# A minibinder on the sheet edge of a bacterial hydratase

We start with a 64-residue minibinder that lays its fourth strand alongside a strand of its target, bacterial 2,3-dehydroadipyl-CoA hydratase. Every structure here is predicted, and every change in binding is computed rather than measured.

Here is the target: MALTTYDRMDYYTVVCGRKESSNVSRTFPKPVIAAVEGLALGGGCEIMMACDIVVAAASARIGVPEVKLGVIPGGGGTQRLIQAIGKPKAMALLLSGDLIPAEQAGEWGLVSRVVPDGQALIEATALAQRIAANSPLAVALAKDAALQALETSLAQGLEHEKRNFYVAIHSADSREGQSAFLGKRTPEFTGE

And here is the starting design: DDDIESDFEILAVSPIDKNTRKIKLKLSDGRPLQLIEFFKGSDEPLVGVIYFKDPDDDDFDDDD

Structure prediction before any mutation:
Amino acid sequence: MALTTYDRMDYYTVVCGRKESSNVSRTFPKPVIAAVEGLALGGGCEIMMACDIVVAAASARIGVPEVKLGVIPGGGGTQRLIQAIGKPKAMALLLSGDLIPAEQAGEWGLVSRVVPDGQALIEATALAQRIAANSPLAVALAKDAALQALETSLAQGLEHEKRNFYVAIHSADSREGQSAFLGKRTPEFTGE
Amino acid sequence: DDDIESDFEILAVSPIDKNTRKIKLKLSDGRPLQLIEFFKGSDEPLVGVIYFKDPDDDDFDDDD
């Protein structure tokens, strides 16, 4: 019998800011990649947009069709869509309920990479492994700093980046990364 | 925050290898998702992948 020991709170933070918590996606330090085959519609599209990186199969269809049901996207879609692709494109999708193919979502910047059908999980897995090989602390600090740009002035964001930089450069992982580089070996990061 | 927890159900947790774990989820609207967690020498996950399967293929995975 397999025992499940998952912490439900960590689970919620990995799913990254579903509509139930206003700060979950901003405070979650770990990277989240969406791998989309088929459909990312409505709440699914909202989960996709809450992820940091999106890999979509060529045949995927993406949209927020809630107006066709007499409601609106309630899990952040009205906000995240505008932030991702700008007002005119976002309004076209939000107000019509139209779906777009993955290629157009890639061209508009809503999707990070479009891949052949069946390859979304494979490509997302390869990317996850490359990210996992980096310092967990540096990755978390970089994500945190970048997300400030969505909610602050450039000047305030640059101040936040500076603080995160000083945390990173004085870390054990920074010392290990520099030592490994000079020694031409693979670094062993601990997240400290 | 029981309301947040009621938005999805954990259907299964399956180790893939020592560095990878798959969690099958069911959203409140019935849609299946998979969360794949990646580790590297740690018992805490470092990166997550949320996999949106083709709905036509969700009949195959009932491993538990």

Binder Gly48, Ile50 and Phe52 make backbone hydrogen bonds along the target from Pro31 to Glu37. On one face, binder Ile36, Phe38 and Val47 meet the target helix carrying Leu121 and Ala128. On the other, binder side chains reach target Tyr11, Tyr12, Val15 and Ile47.

All mutations are in the binder. We compare each variant with the parent sequence, the best design so far, and carry its mutations forward only if it improves on that parent.

## The paired strand and its flanks

Our first variant combines Leu33Tyr and Ile50Leu. Leu33 grazes target Ile47, while Ile50 rests against target Val15, Val32 and Ile47. Predicted affinity increases, and both mutations enter the parent sequence. In a shifted pose, Tyr33 and binder Asp29 pack against target Ile47, while Leu50 keeps the backbone bonds without the old packing. The larger ring may cover that hydrophobic patch better, but we cannot separate the two mutations.

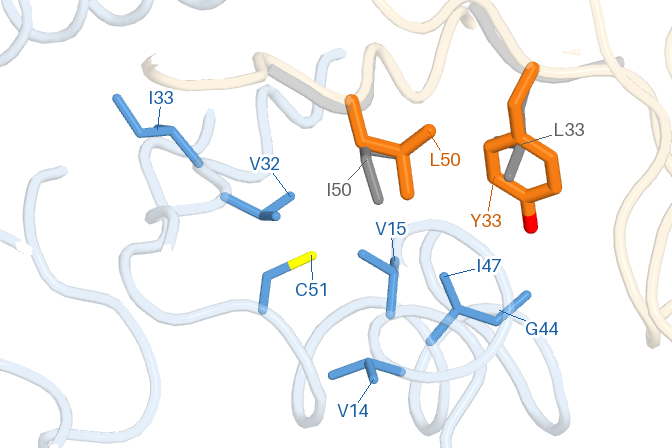
Ile50Leu and Leu33Tyr near target Val15, Val32 and Ile47, with old side chains gray, new ones orange and target residues blue. In every panel, a dashed line is a polar contact in that particular model; the text follows the consensus of the predictions, so the two can differ.

Next come Phe8Trp and Lys40Arg, both in loops. Phe8 contacts target Met9 and Tyr12, and Lys40 skims target Ala132 and Ala133. Predicted affinity is essentially unchanged. Trp8 moves to target Arg8 and Tyr11, and Arg40 hydrogen-bonds to target Ala132's backbone, perhaps an even trade.

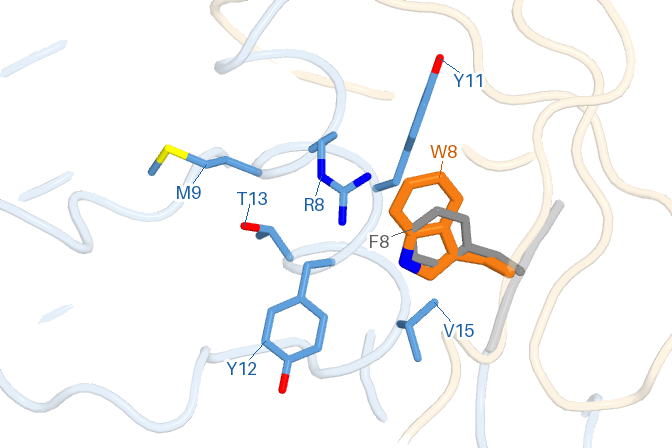
Phe8Trp beside target Arg8, Met9, Tyr11 and Tyr12.

Now take Asp43Met and Leu50Ser. Loop residue Asp43 hardly reaches target Arg8, while Leu50 pairs with target Ile33 and Ala35. This is expected to hurt badly, and no reliable pose emerges. Small, polar serine probably suits these hydrophobic surroundings poorly.

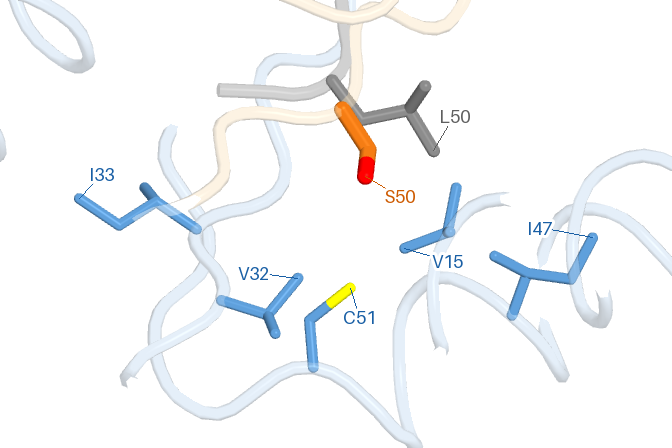
Leu50Ser among target Val15, Val32 and Ile47.

Leu46Val and Gly48Pro both alter the paired strand. Leu46 touches target Ala132 and Pro136, and Gly48 hydrogen-bonds to target Tyr11, Pro31 and Ile33. Predicted affinity decreases. Val46 loses target Pro136, and Pro48 meets target Phe28 but keeps only the Ile33 bond. Proline has no amide hydrogen to donate, which likely weakens the pairing.

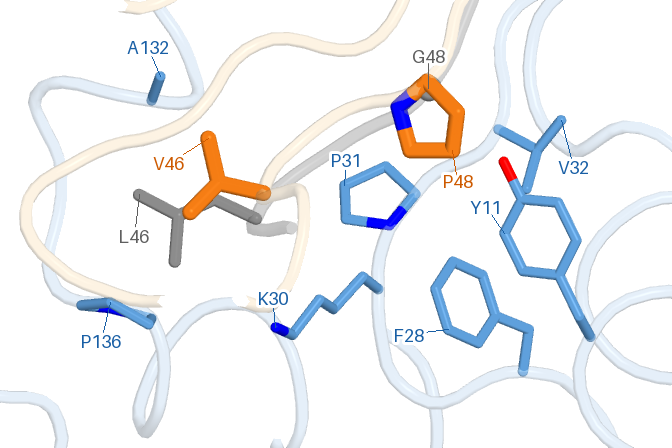
Gly48Pro and Leu46Val near target Phe28, Pro31, Ala132 and Pro136.

With Ile10Ala and Leu50Met, we change a first-strand contact with target Tyr12 and the strand-pairing leucine. The pair is expected to hurt. Ala10 now meets target Tyr6 and Met50 keeps the backbone bonds, but the pose shifts and binder Asp29 loses its packing. Either mutation might loosen the fit.

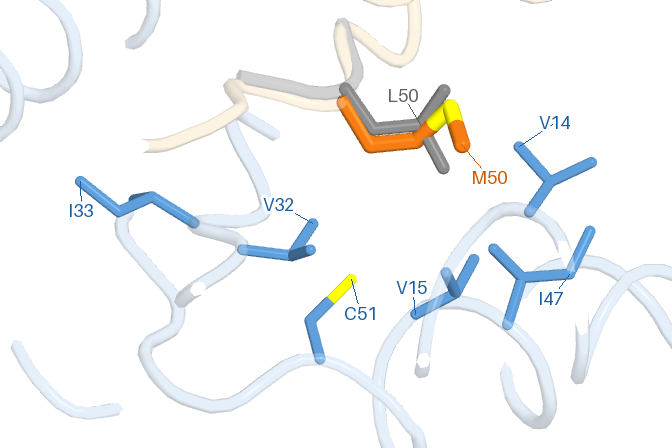
Leu50Met near target Val15, Val32 and Ile47.

## The neighboring strands and loops

Consider Arg21Tyr, Ile23Ser, Tyr33Glu and Asp43Thr. Arg21 and Asp43 lie near target Arg8, Ile23 contacts target Tyr12, and Tyr33 covers target Ile47. Predicted affinity decreases sharply. The binder sits differently, and none of the new residues holds a contact. Lost hydrophobic packing probably outweighs any relief of repulsion between the arginines.

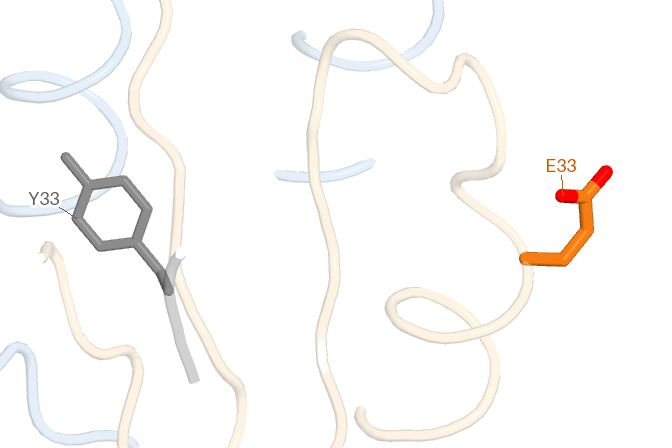
Tyr33Glu, with the old binder laid onto the new pose and no target residue close enough to draw.

Another variant carries Ser28Glu, Phe38Val, Phe39Leu and Leu50Tyr. Ser28 and Phe39 brush target Ile47 and Arg8 respectively, Phe38 lies on the target helix around Ala128, and Leu50 pairs with the target strand. We see a large decrease in predicted affinity. Glu28 gains a salt bridge to target Arg18 and Tyr50 reaches target Val15, but Val38 loses target Thr125. Binder Leu27 and Asp29 also leave target Ile47, possibly displaced by the bulky tyrosine.

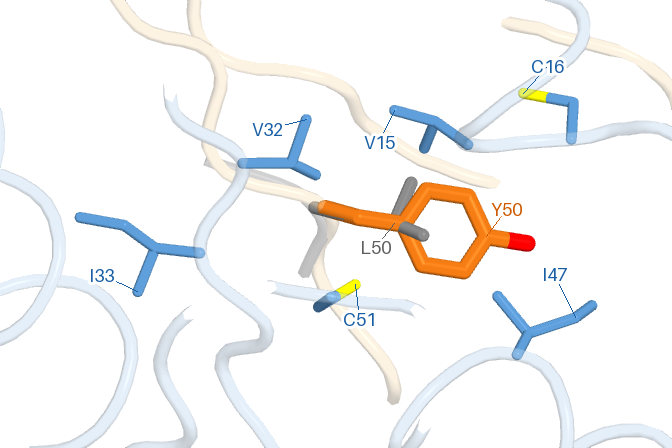
Leu50Tyr beside target Val15, Val32 and Ile47.

What about Leu25Met with Asp43Asn? Second-strand Leu25 rests on target Tyr12, and Asp43 just reaches target Arg8. Predicted affinity holds steady. Asn43 has no lasting partner and Met25 switches to target Tyr11, apparently a comparable hydrophobic contact.

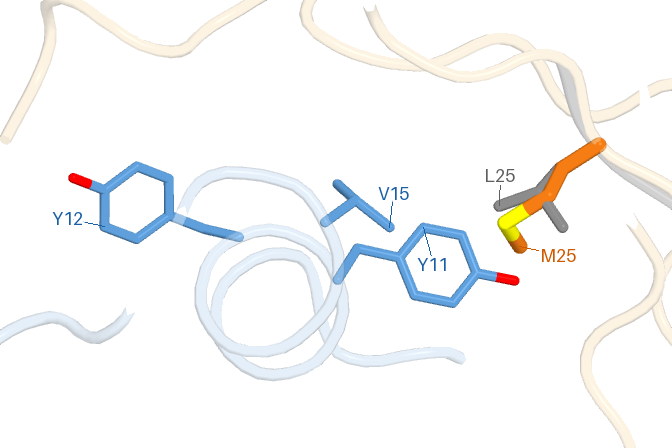
Leu25Met near target Tyr11, Tyr12 and Val15.

Now we have Asp7Leu, Phe38Tyr, Gly48Val and Tyr51Phe. Binder Asp7 forms a salt bridge with target Arg18, Phe38 meets the helix, Gly48 pairs with the strand, and Tyr51 contacts target Ala35, Glu37 and Leu121. The set is expected to be roughly neutral. Leu7 trades the bridge for target Tyr12, Tyr38 hydrogen-bonds to target Thr125, Val48 preserves the pairing, and Phe51 keeps its partners. The central interface seems to tolerate these changes.

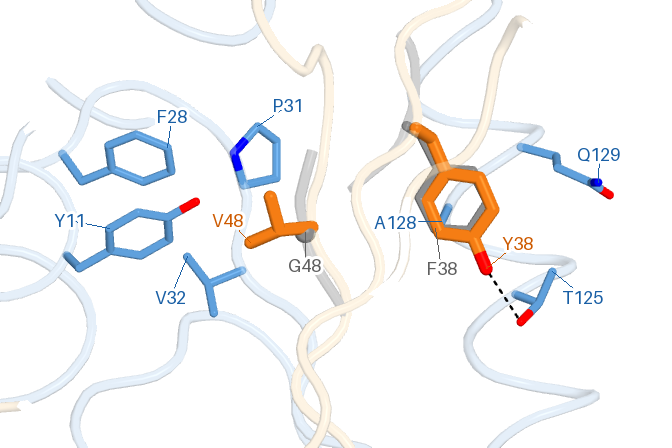
Gly48Val and Phe38Tyr near target Pro31, Val32, Thr125 and Ala128.

Leu35Val, Phe39Leu, Asp43Leu and Pro45Ser arrive together. Third-strand Leu35 contacts target Tyr11 and Tyr12, and Pro45 leans on target Arg8, which the other two only graze. Predicted affinity decreases steeply. The pose shifts, and of the new residues only Ser45 holds a contact, with target Lys30. Valine may be too short to reach the tyrosines, and losing proline may slacken the loop.

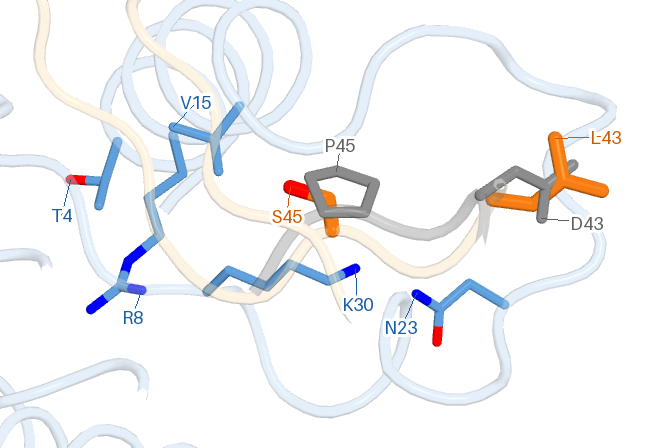
Pro45Ser and Asp43Leu near target Arg8 and Lys30.

Asp29Ser and Phe39Trp are both loop mutations. Asp29 touches target Gly43 and Ile47 and hydrogen-bonds to target Gly44's backbone, while Phe39 skims target Arg8. These are expected to hurt. Neither replacement engages the target in the shifted pose, suggesting that Asp29 helps anchor this parent.

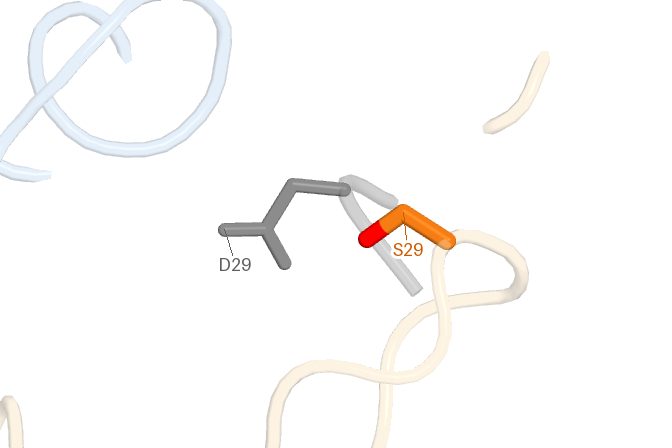
Asp29Ser, with the old binder overlaid on the new pose and no target residue near enough to show.

Then come Ile23Lys, Glu37Tyr, Pro45Val and Gly48Asn. Ile23 touches target Tyr12, binder Glu37 forms a salt bridge with target Arg8, Pro45 meets that same arginine, and Gly48 pairs with the strand. The decrease in predicted affinity is large. Lys23 and Tyr37 turn to target Asp7, Val45 finds target Tyr6, and Asn48 stays paired. Losing the Arg8 bridge and the Tyr12 packing is a plausible cause.

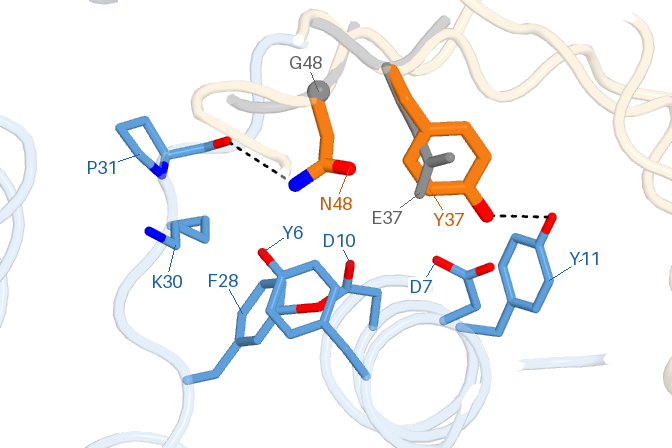
Gly48Asn and Glu37Tyr near target Asp7, Tyr11 and Pro31.

## Around target Tyr11 and Ile47

Asp29Asn and Leu50Ile remove the charge beside target Gly44 and restore the original residue opposite target Ile33. Predicted affinity decreases. Ile50 regains target Val15 and Val32, but Asn29 makes only a glancing contact with target Gly44. The lost hydrogen bond, or isoleucine's different branching, may outweigh the added packing.

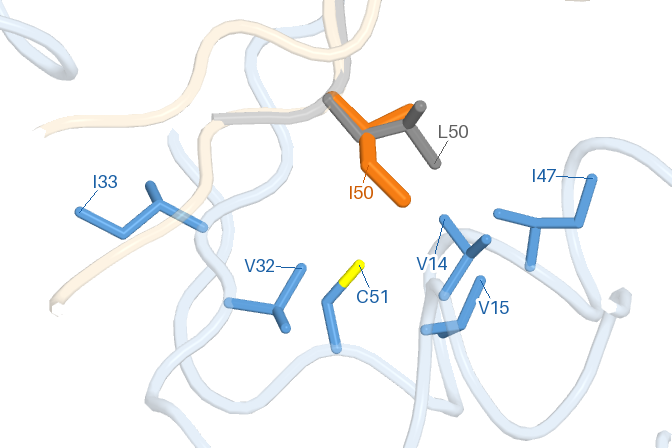
Leu50Ile among target Val15, Val32 and Ile33.

Now combine Asp29Ser, Leu35Ile, Lys40Leu and Leu50Trp. In that order, the old residues bond to target Gly44, contact target Tyr11 and Tyr12, brush target Ala132, and pair with the strand. This variant is expected to hurt severely. It cannot be placed with confidence, so no contacts explain the result, though tryptophan may be too large here.

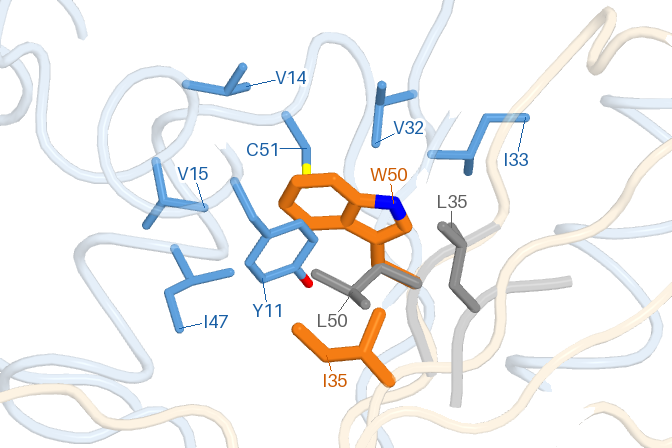
Leu50Trp and Leu35Ile near target Tyr11, Val15 and Ile47.

Next are Phe8His, Asp43Glu, Val47Leu and Phe52Glu. Phe8 contacts target Met9 and Tyr12, Asp43 grazes target Arg8, and Val47 meets target Pro31 and Ala128. Phe52 nestles among target Val36, Ile47 and Met48. Predicted affinity decreases. His8 finds target Tyr11, Glu43 has no steady partner, and Leu47 adds helix contacts, while Glu52 loses both packing and backbone bonds. A charge in that hydrophobic pocket is the likeliest cost.

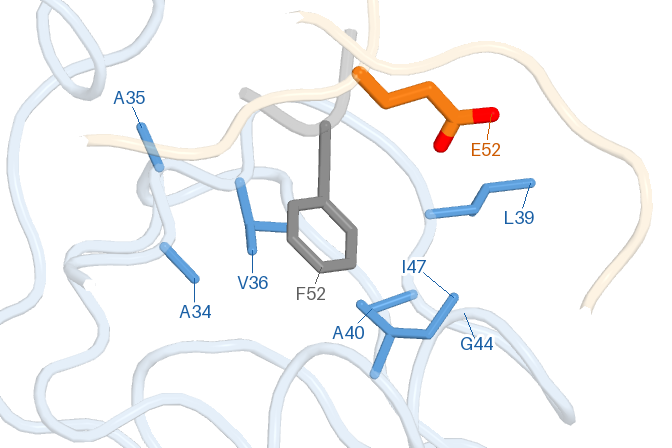
Phe52Glu near target Ala35, Val36, Gly44 and Ile47.

Phe8Tyr and Gly48Pro change the ring on target Met9 and Tyr12 and the glycine paired with target Pro31 and Ile33. Together they are expected to hurt greatly. Tyr8 keeps only target Met9, and Pro48 touches target Tyr11 and Val32 but again loses the Pro31 bond. Interrupted pairing probably contributes.

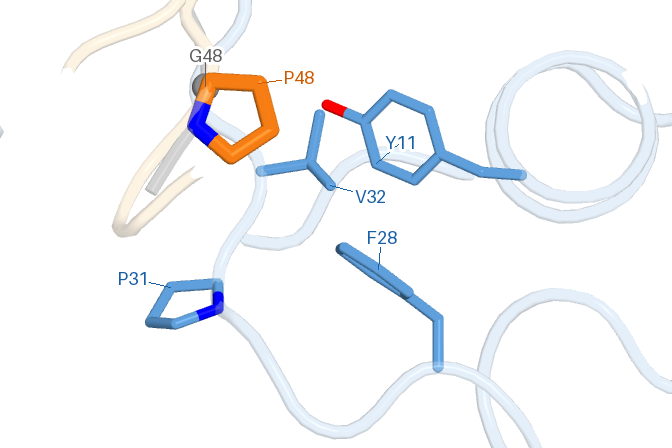
Gly48Pro beside target Tyr11, Pro31 and Val32.

Now consider Asp1Ser, Ser6Phe, Leu27Asp and Leu46Val. Asp1 and Ser6 have no stable partners, Leu27 rests on target Ile47, and Leu46 touches target Ala132 and Pro136. Predicted affinity increases, and all four are kept. Ser1 stays free, Asp27 scarcely reaches target Ile47, and Val46 retains its partners. In the shifted pose, Phe6 packs against target Tyr11, Gly74 and Gly75, and binder Phe8 pairs with target Met9's backbone. The new ring may anchor this loop, although no variant isolates it.

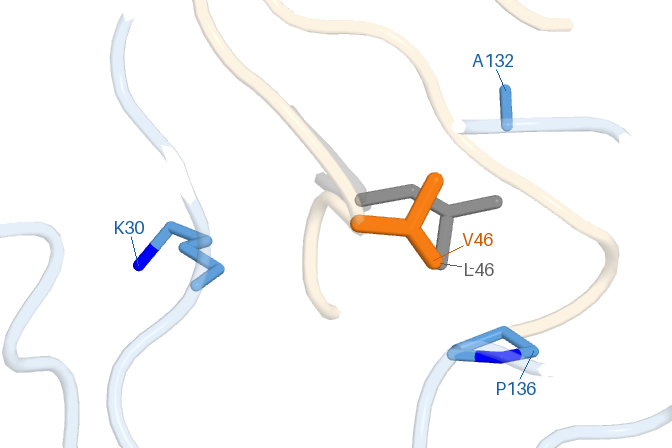
Leu46Val near target Lys30, Ala132 and Pro136.

## The whole interface

That variant is the best overall, with far higher predicted affinity than the start. It carries Asp1Ser, Ser6Phe, Leu27Asp, Leu33Tyr, Leu46Val and Ile50Leu.

Here is its sequence: SDDIEFDFEILAVSPIDKNTRKIKLKDSDGRPYQLIEFFKGSDEPVVGVLYFKDPDDDDFDDDD

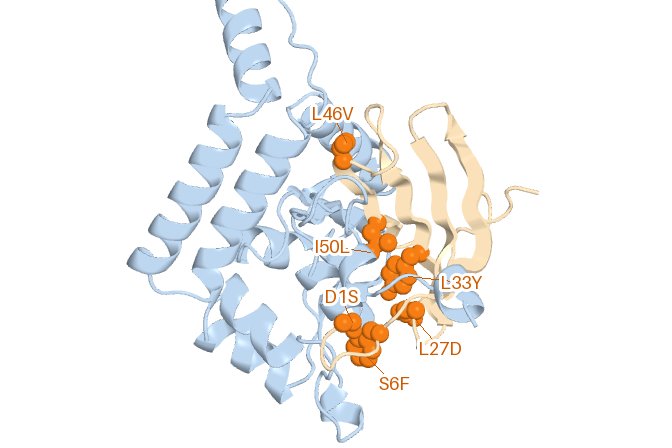
The final complex, with the target pale blue, the binder pale orange and side chains that differ from the start as orange spheres.

So what does this target want? Because the mutations come in groups, our answer is an inference. The predictions favor an unbroken pairing strand across binder positions 48 to 52, with glycine or perhaps valine at 48, leucine at 50, and phenylalanine filling the pocket at 52. They favor hydrophobic binder side chains at 36, 38, 46 and 47 toward the target helix, and at 10, 23, 25 and 35 on the opposite face. Aromatic rings at 6, 8 and 33 complete the cover over target Tyr11 and Ile47. Binder Asp29 seems worth keeping, although its packing is gone in the final pose.

The predictions argue against proline at 48, small polar or bulky aromatic residues at 50, polar residues at 23, and negative charge at 33 or 52.